Q: The target is the PurS subunit of phosphoribosylformylglycinamidine synthase from Cyanobacteriota, and the binder is a nanobody. Residues are numbered sequentially along each chain.
Target sequence: MPLYRARVQVSLRPSVLDPAGEATRAAAARLGVDGISRLRIGKAIEVELEAEDSERARAQLELLSDRLLANPVIENWQLDFISDTSAGA
Starting nanobody: QVQLQESGGGLVQAGSSLRLACAATGSGFFILEMGWYRQAPGKQRGMVAIIDIAGKTTYADSVKGRFTISRDNAKNTVYLQMNSLKPEDTATYYCHASVVRLLGGILKIRQYWGQGTQVTVSS
All structures and effects here are computed, the effects from interface scores; none was measured by experiment. The first candidate carries two substitutions, phenylalanine 30 to glycine in CDR1 and aspartate 52 to methionine in CDR2. In the starting design Phe30 packs against the target's helix residues Leu64 and Leu68, and Asp52 lies against its Leu63. Is this variant predicted to be a stronger binder than the running best?

A: No, much weaker by prediction, so the starting design stays the running best. The model gives no reliable placement for either new residue. Glycine has no side chain to cover the two leucines, which probably hurts, but the pair was tried together and the blame can't be divided.

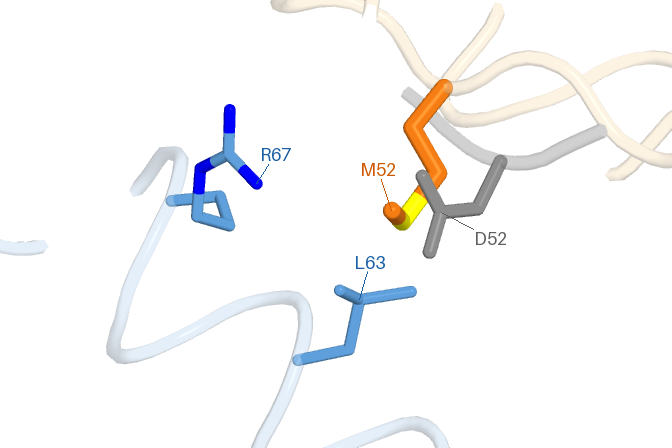
Aspartate 52 to methionine, near the target's Leu63 and Arg67, with the old side chain gray, the new one orange and the target's residues blue. Only one of the repeated predictions is pictured each time, with dashes for its possible hydrogen bonds; a bond that most other predictions lack is treated as absent in the text.

Q: Next come aspartate 52 to glycine, isoleucine 53 to leucine and isoleucine 109 to valine. Asp52 touches the target's Leu63, Ile53 sits on Leu63 and Arg67, and Ile109, in CDR3, packs on the strand residues Val47 and Leu49 while its backbone hydrogen-bonds with Glu48 and Glu50. Claim: this candidate is a better predicted binder than the running best. Agree or disagree?

A: Disagree; it is predicted to bind worse, and the starting design is kept. Gly52 has no lasting contact, Leu53 keeps only Arg67, and Val109 holds both backbone hydrogen bonds but loses Val47. The neighbouring Ala54 also lets go of Arg67, while Arg110 gains a hydrogen bond to the backbone of Glu48. The likely reason is lost packing, to which all three positions may contribute.

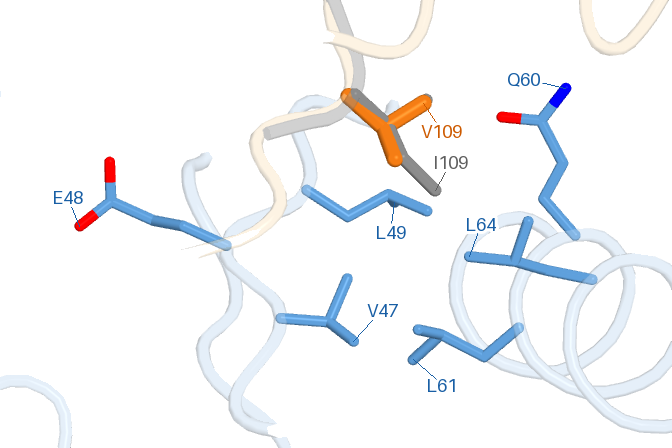
Isoleucine 109 to valine, beside the target's Val47, Glu48, Leu49, Glu50's neighbour strand region and Leu64.

Q: Now glutamate 33 to serine in CDR1, with glutamine 111 to serine in CDR3. Glu33 forms a salt bridge with the target's Arg56, hydrogen-bonds to Gln60 and packs on Leu63. Gln111 packs on Met1, and its side chain hydrogen-bonds to Gln60 and to the backbone of Glu50. What do these substitutions do to the predicted binding?

A: They impair it, according to the predictions, and neither is carried forward. Ser33 keeps only the hydrogen bond to Gln60. Ser111 keeps only a hydrogen bond from its own backbone to Glu50. Trp113 now covers Met1, but Ala54 loses Arg67 and Ile106 loses Glu46 and Val47. Serine is probably too short to replace either longer side chain.

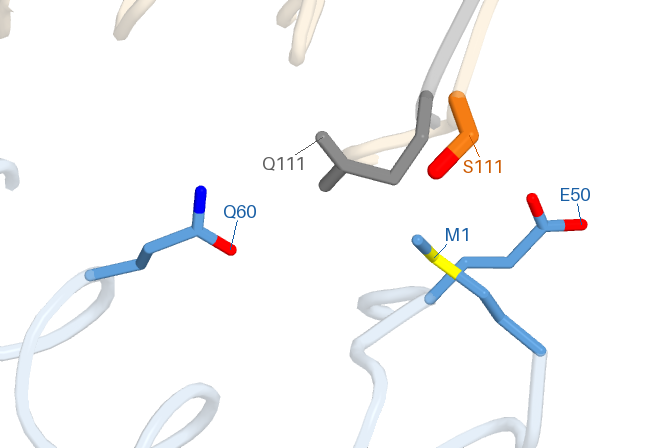
Glutamine 111 to serine, beside the target's Met1, Glu50 and Gln60.

Q: The next candidate combines leucine 32 to valine, serine 98 to isoleucine and arginine 110 to glutamine. Leu32, in CDR1, packs on the target's Gln60, Leu63 and Leu64. Ser98 hydrogen-bonds to Gln60, and Arg110 forms salt bridges with Glu48 and Glu50; both are in CDR3. After these changes, how well is the binder expected to bind?

A: Probably far less well than before, so the running best is unchanged. None of the three new residues can be placed with confidence. One plausible cost is electrostatic: glutamine is uncharged and can't form arginine's salt bridges with the two glutamates. Isoleucine also can't hydrogen-bond through its side chain as serine can, and the trial doesn't separate these effects.

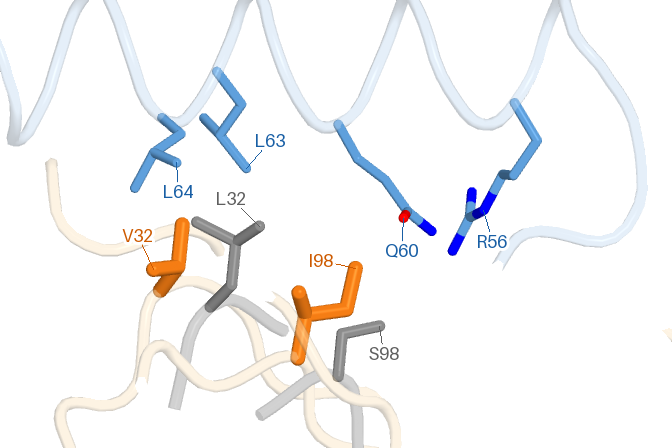
Leucine 32 to valine and serine 98 to isoleucine, near the target's Arg56, Gln60, Leu63 and Leu64.

Q: Here phenylalanine 30 becomes lysine, alanine 54 becomes tyrosine and arginine 110 becomes proline. Phe30 covers the target's Leu64 and Leu68, Ala54 rests on Arg67, and Arg110 pairs with Glu48 and Glu50. May I ask whether this variant is predicted to bind the target less or more avidly than the running best?

A: Far less avidly, by prediction; all three changes are dropped. The model finds no dependable position for the new side chains. Lysine puts a charge where a greasy ring met leucines, and proline removes a charge that faced two acids. Either could contribute, as could the much bulkier Tyr54, but they weren't tested apart.

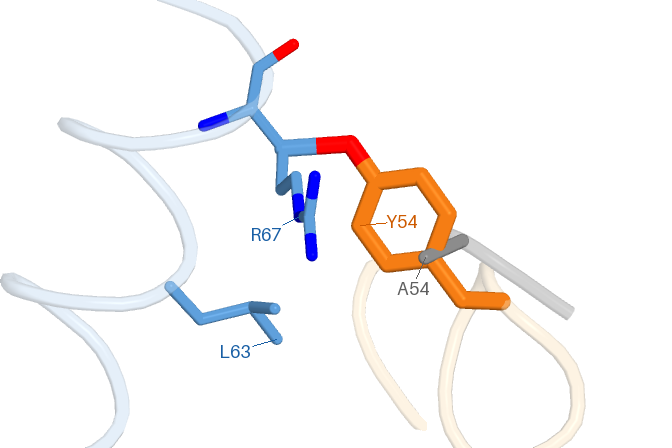
Alanine 54 to tyrosine, near the target's Leu63 and Arg67.

Q: Two CDR3 substitutions follow: leucine 102 to aspartate and lysine 108 to tyrosine. Leu102 has no steady contact with the target, while Lys108 packs on its Glu48. If the binder carried both, would its predicted binding get stronger?

A: Yes, it is predicted to get stronger, and both substitutions are carried forward in a new running best. Tyr108 still packs on Glu48, Asp102 still touches nothing steadily, and Ile106 actually loses its contact with Val47. The listed contacts therefore don't explain the gain, nor do they show which substitution brings it.

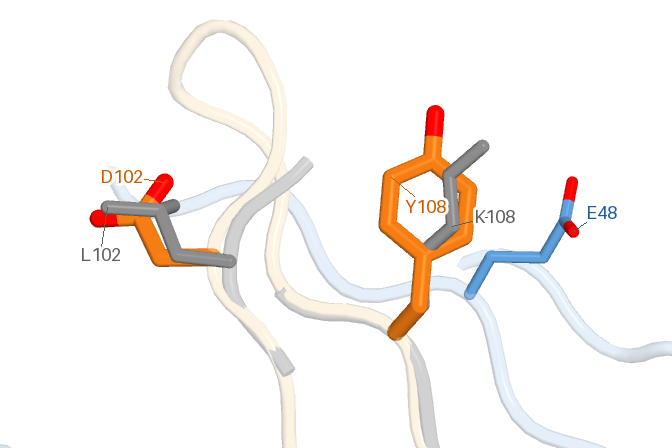
Lysine 108 to tyrosine and leucine 102 to aspartate, with the target's Glu48.

Q: On that new background, leucine 107 and isoleucine 109 both become tyrosine. Leu107 packs on the target's Ile45 and Val47 and shares backbone hydrogen bonds with Glu46 and Glu48. Ile109 packs on Val47 and Leu49, with backbone hydrogen bonds to Glu48 and Glu50. Is the double-tyrosine variant a stronger predicted binder than the running best?

A: No, it is predicted to be far weaker, and the design with Asp102 and Tyr108 remains the running best. Neither tyrosine settles into a trustworthy pose. Tyrosine is larger and more polar than leucine or isoleucine, so it is probably a poor match for the greasy strand residues these two positions cover.

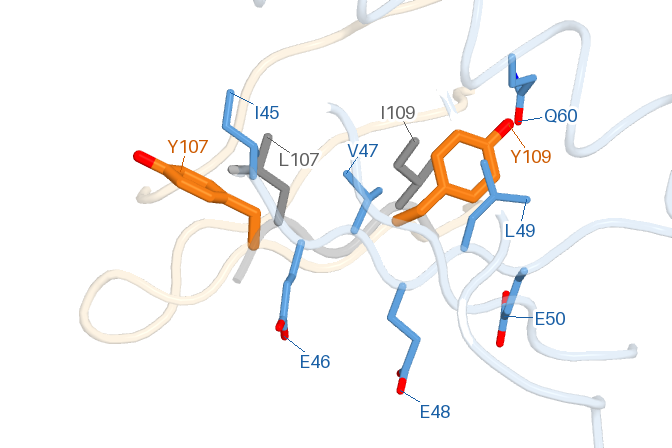
Leucine 107 and isoleucine 109 to tyrosine, laid onto the earlier design's pose beside the target's strand residues Ile45 to Glu50 and Gln60.

Q: Consider leucine 32 to asparagine, aspartate 52 to alanine and tyrosine 108 to phenylalanine. Leu32 packs on the target's Gln60, Leu63 and Leu64, Asp52 on Leu63, and Tyr108 on Glu48. Claim: this candidate is a better predicted binder than the running best. Agree or disagree?

A: Disagree; the predictions put it far behind, and the running best stands. The model can't place any of the three replacements confidently. Asparagine is polar where leucine met two target leucines, which is a likely part of the loss. Whether Ala52 or Phe108 adds to it remains open.

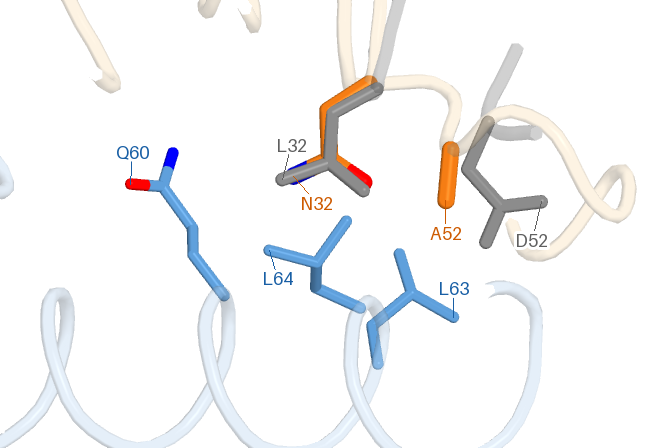
Leucine 32 to asparagine and aspartate 52 to alanine, near the target's Gln60, Leu63 and Leu64.

Q: A gentler change at the same CDR1 position, leucine 32 to isoleucine, comes with tyrosine 108 to histidine. Leu32 still covers the target's Gln60, Leu63 and Leu64, and Tyr108 still packs on Glu48. What do these two do to the predicted binding?

A: They impair it severely in the predictions, so neither is kept. Ile32 touches only Gln60, having lost both leucines, while His108 stays on Glu48. Glu33 loses its hydrogen bond to Gln60, though Ile106 regains Val47. Isoleucine is as greasy as leucine, so its different, branched shape may be what fails to reach the helix leucines.

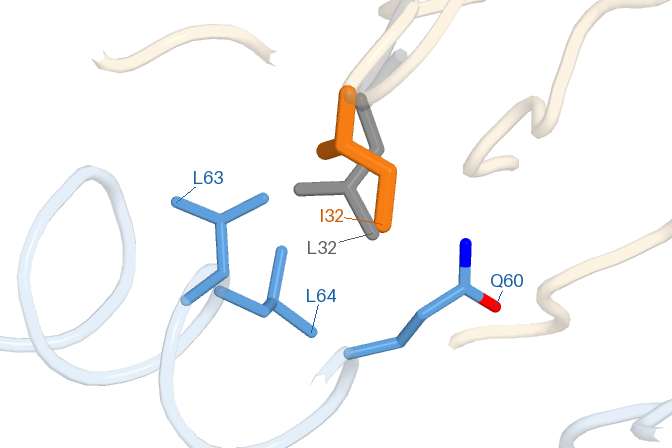
Leucine 32 to isoleucine, near the target's Gln60, Leu63 and Leu64.

Q: Three isoleucines come next, replacing phenylalanine 30, glutamate 33 and leucine 103. Phe30 packs on the target's Leu64 and Leu68. Glu33 has its salt bridge with Arg56, a hydrogen bond to Gln60 and packing on Leu63. Leu103, in CDR3, makes no steady contact. After these changes, how well is the binder expected to bind?

A: Probably better than before, so all three join Asp102 and Tyr108 in the new running best. Ile30 keeps Leu68 but not Leu64. Ile33 gives up the salt bridge and packs on Gln60 and Leu63, and Ile103 still touches nothing steadily. A greasy side chain at 33 may suit Leu63 better than a charged one, though the trial can't credit any single substitution.

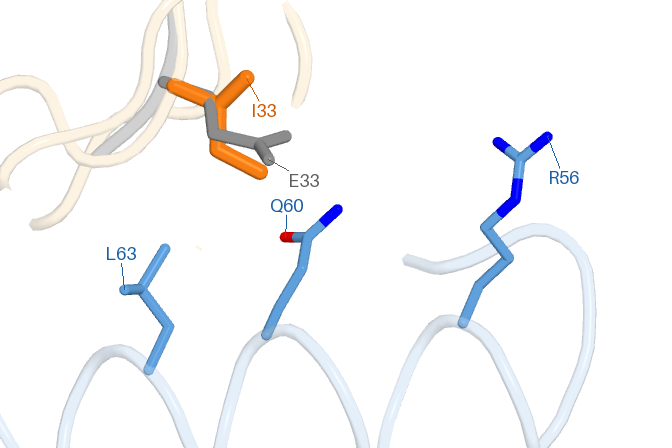
Glutamate 33 to isoleucine, near the target's Arg56, Gln60 and Leu63.

Q: From there, serine 98 becomes leucine, isoleucine 109 valine and arginine 110 leucine. Ser98 hydrogen-bonds to the target's Gln60. Ile109 packs on Val47 and Leu49 and has backbone hydrogen bonds with Glu48 and Glu50. Arg110 now has a salt bridge with Glu48 and packs on Glu50. Is this variant predicted to bind less or more avidly than the running best?

A: Far less avidly, by prediction, and the running best is unchanged. No new residue has a pose worth reading. Leucine 110 can't offer a positive charge to the target's acids, which probably costs something, but the other two substitutions may matter as well.

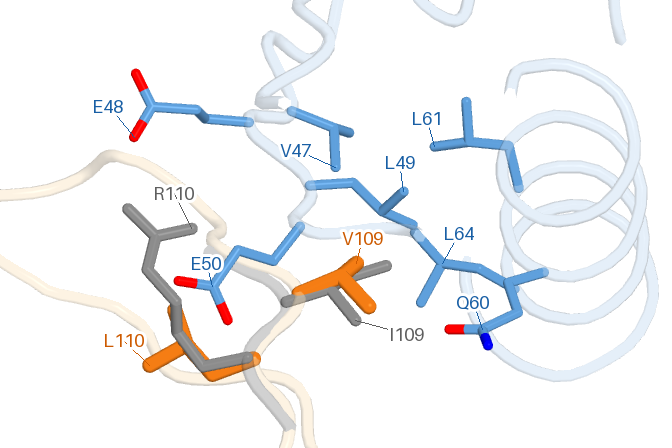
Isoleucine 109 to valine and arginine 110 to leucine, laid onto the earlier design's pose near the target's strand residues Val47 to Glu50 and helix residue Leu64.

Q: Now isoleucine 106 to tyrosine and tyrosine 108 to leucine, both in CDR3. Ile106 packs on the target's Glu46, and Tyr108 on Glu48. If the binder carried this pair, would its predicted binding get stronger?

A: No, it is predicted to weaken instead, and the pair is set aside. Both old contacts survive, Tyr106 on Glu46 and Leu108 on Glu48, and Gln111 even gains packing on Glu50. The contacts leave this result unexplained.

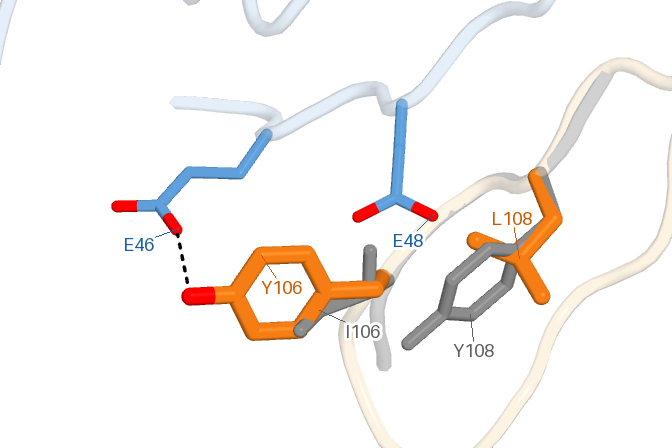
Isoleucine 106 to tyrosine and tyrosine 108 to leucine, beside the target's Glu46 and Glu48.

Q: This candidate looks conservative: leucine 32 to isoleucine, leucine 107 to valine and arginine 110 to lysine. Leu32 packs on the target's Gln60, Leu63 and Leu64. Leu107 packs on Ile45 and Val47, with backbone hydrogen bonds to Glu46 and Glu48. Arg110 pairs with Glu48. Is it a stronger predicted binder than the running best?

A: No, it is predicted to be far weaker, so nothing changes in the running best. The three residues have no confident placement. Valine is shorter than leucine and may cover the strand less well. Lysine keeps the positive charge, so loss of charge can't explain this result.

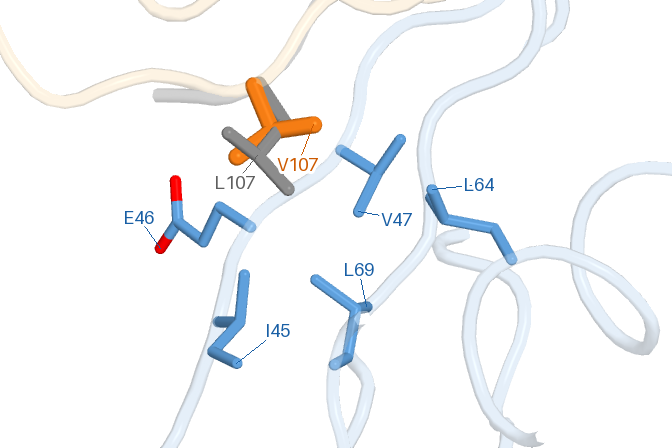
Leucine 107 to valine, near the target's Ile45, Glu46, Val47, Leu64 and Leu69.

Q: The same three positions change again: leucine 32 to phenylalanine, leucine 107 to arginine and arginine 110 to histidine. The old residues have the contacts just described. Claim: this variant is a better predicted binder than the running best. Agree or disagree?

A: Disagree; it is predicted to bind far worse, and the running best holds. Again the model offers no pose to trust. Arginine 107 would set a charge against Ile45 and Val47, a likely mismatch, but the contributions of Phe32 and His110 can't be told apart from it.

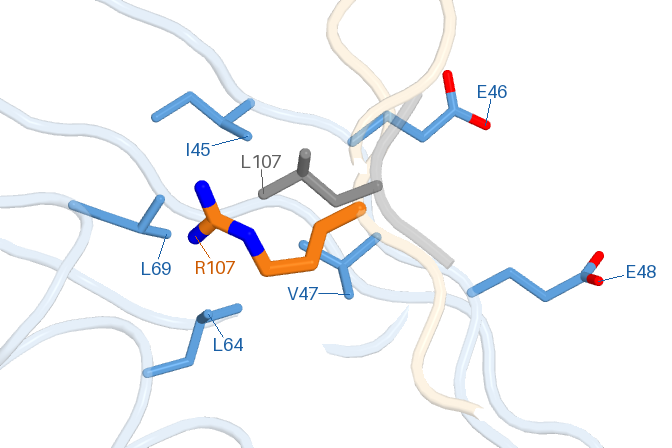
Leucine 107 to arginine, laid onto the earlier design's pose near the target's strand residues Ile45 to Glu48 and helix residues Leu64 and Leu69.

Q: Next are alanine 54 to glutamate in CDR2 and glutamine 111 to histidine in CDR3. Ala54 rests on the target's Arg67. Gln111 packs on Met1, and its side chain hydrogen-bonds to Gln60 and the backbone of Glu50. What do these do to the predicted binding?

A: They impair it badly, the predictions say, and both are rejected. Neither new side chain is placed reliably. Glutamate might have been expected to attract Arg67, so simple charge doesn't account for the result. Histidine's different shape may not preserve glutamine's several contacts.

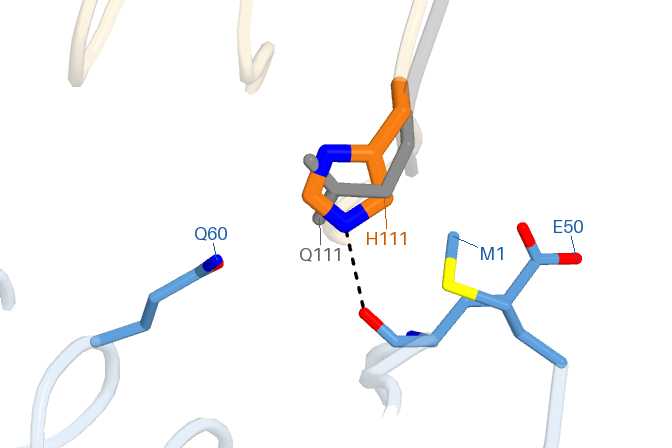
Glutamine 111 to histidine, near the target's Met1, Glu50 and Gln60.

Q: Now aspartate 52 to glutamate and leucine 107 to phenylalanine. Asp52 packs on the target's Leu63. Leu107 packs on Ile45 and Val47 and has its backbone hydrogen bonds with Glu46 and Glu48. After this change, how well is the binder expected to bind?

A: Probably about as well as before, so the running best is kept as it was. Glu52 still packs on Leu63. Phe107 keeps every old contact and adds Leu69. Ile53 trades Leu63 for Leu68, and Ile109 gains Leu64. Both substitutions preserve the character of the side chain, acidic or greasy, which may be why they are tolerated together.

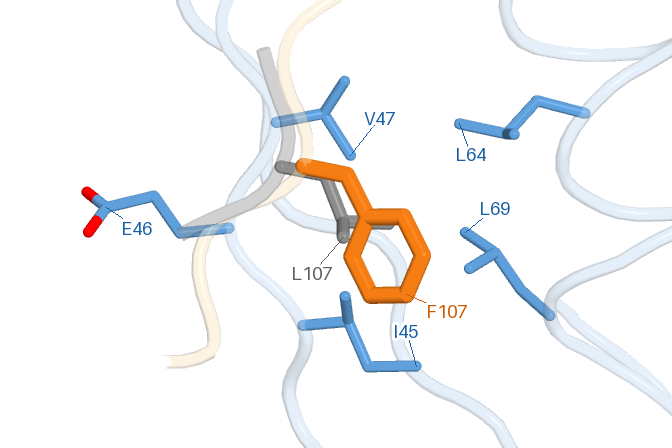
Leucine 107 to phenylalanine, near the target's Ile45, Glu46, Val47, Leu64 and Leu69.

Q: Take leucine 32 to glutamine, tyrosine 108 to phenylalanine and arginine 110 to proline. Leu32 packs on the target's Gln60, Leu63 and Leu64, Tyr108 on Glu48, and Arg110 has its salt bridge with Glu48 and packs on Glu50. Is this variant predicted to bind less or more avidly than the running best?

A: Far less avidly, by prediction, and none of it is kept. The new residues have no dependable pose. Polar glutamine facing leucines and uncharged proline facing acids are both plausible causes, and they can't be separated here.

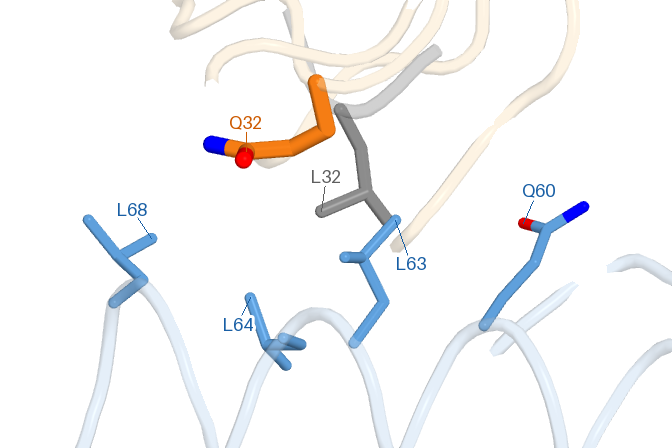
Leucine 32 to glutamine, laid onto the earlier design's pose near the target's Gln60, Leu63, Leu64 and Leu68.

Q: Which design is the overall best, then?

A: The one carrying Ile30, Ile33, Asp102, Ile103 and Tyr108. It is predicted to bind far better than the starting nanobody, with moderate confidence in its modelled interface.
Final design: QVQLQESGGGLVQAGSSLRLACAATGSGFIILIMGWYRQAPGKQRGMVAIIDIAGKTTYADSVKGRFTISRDNAKNTVYLQMNSLKPEDTATYYCHASVVRDIGGILYIRQYWGQGTQVTVSS

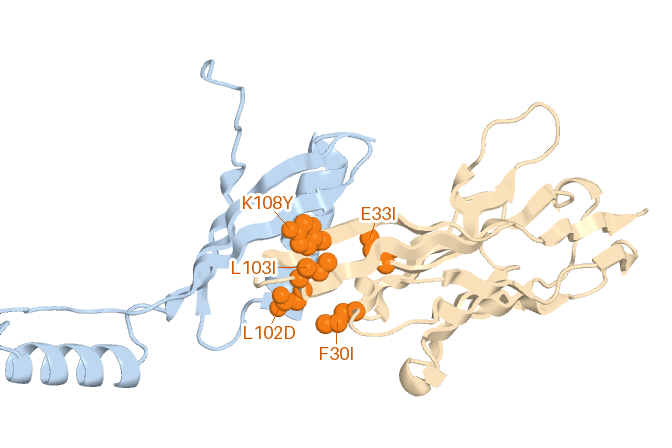
The whole final complex, with the target pale blue, the binder pale orange and the side chains that differ from the start shown as orange spheres.

Q: What does this target want from a binder?

A: The predictions favor a greasy CDR1 and CDR2 surface against the helix residues Leu63, Leu64 and Leu68. Leucine fits at 32, where every replacement came in a losing combination, even isoleucine and phenylalanine. Isoleucine is favored at 30 and 33, though the two arrived together. At 52 an acid seems safest, and at 54 small alanine is preferable to tyrosine or glutamate.

Along the target's strand, CDR3 should keep its backbone hydrogen bonds and greasy side chains: leucine or phenylalanine at 107, isoleucine at 109. Arginine at 110 faces the acids Glu48 and Glu50, and no substitute, lysine included, appeared in a successful candidate. Serine 98 and glutamine 111 are best left to their hydrogen bonds. Tyrosine at 108 is favored, for reasons the contacts don't reveal.

What to avoid is polar or charged side chains facing the leucines, and loss of the positive charge at 110. Every candidate changed at least two residues, so these position-by-position lessons remain tentative.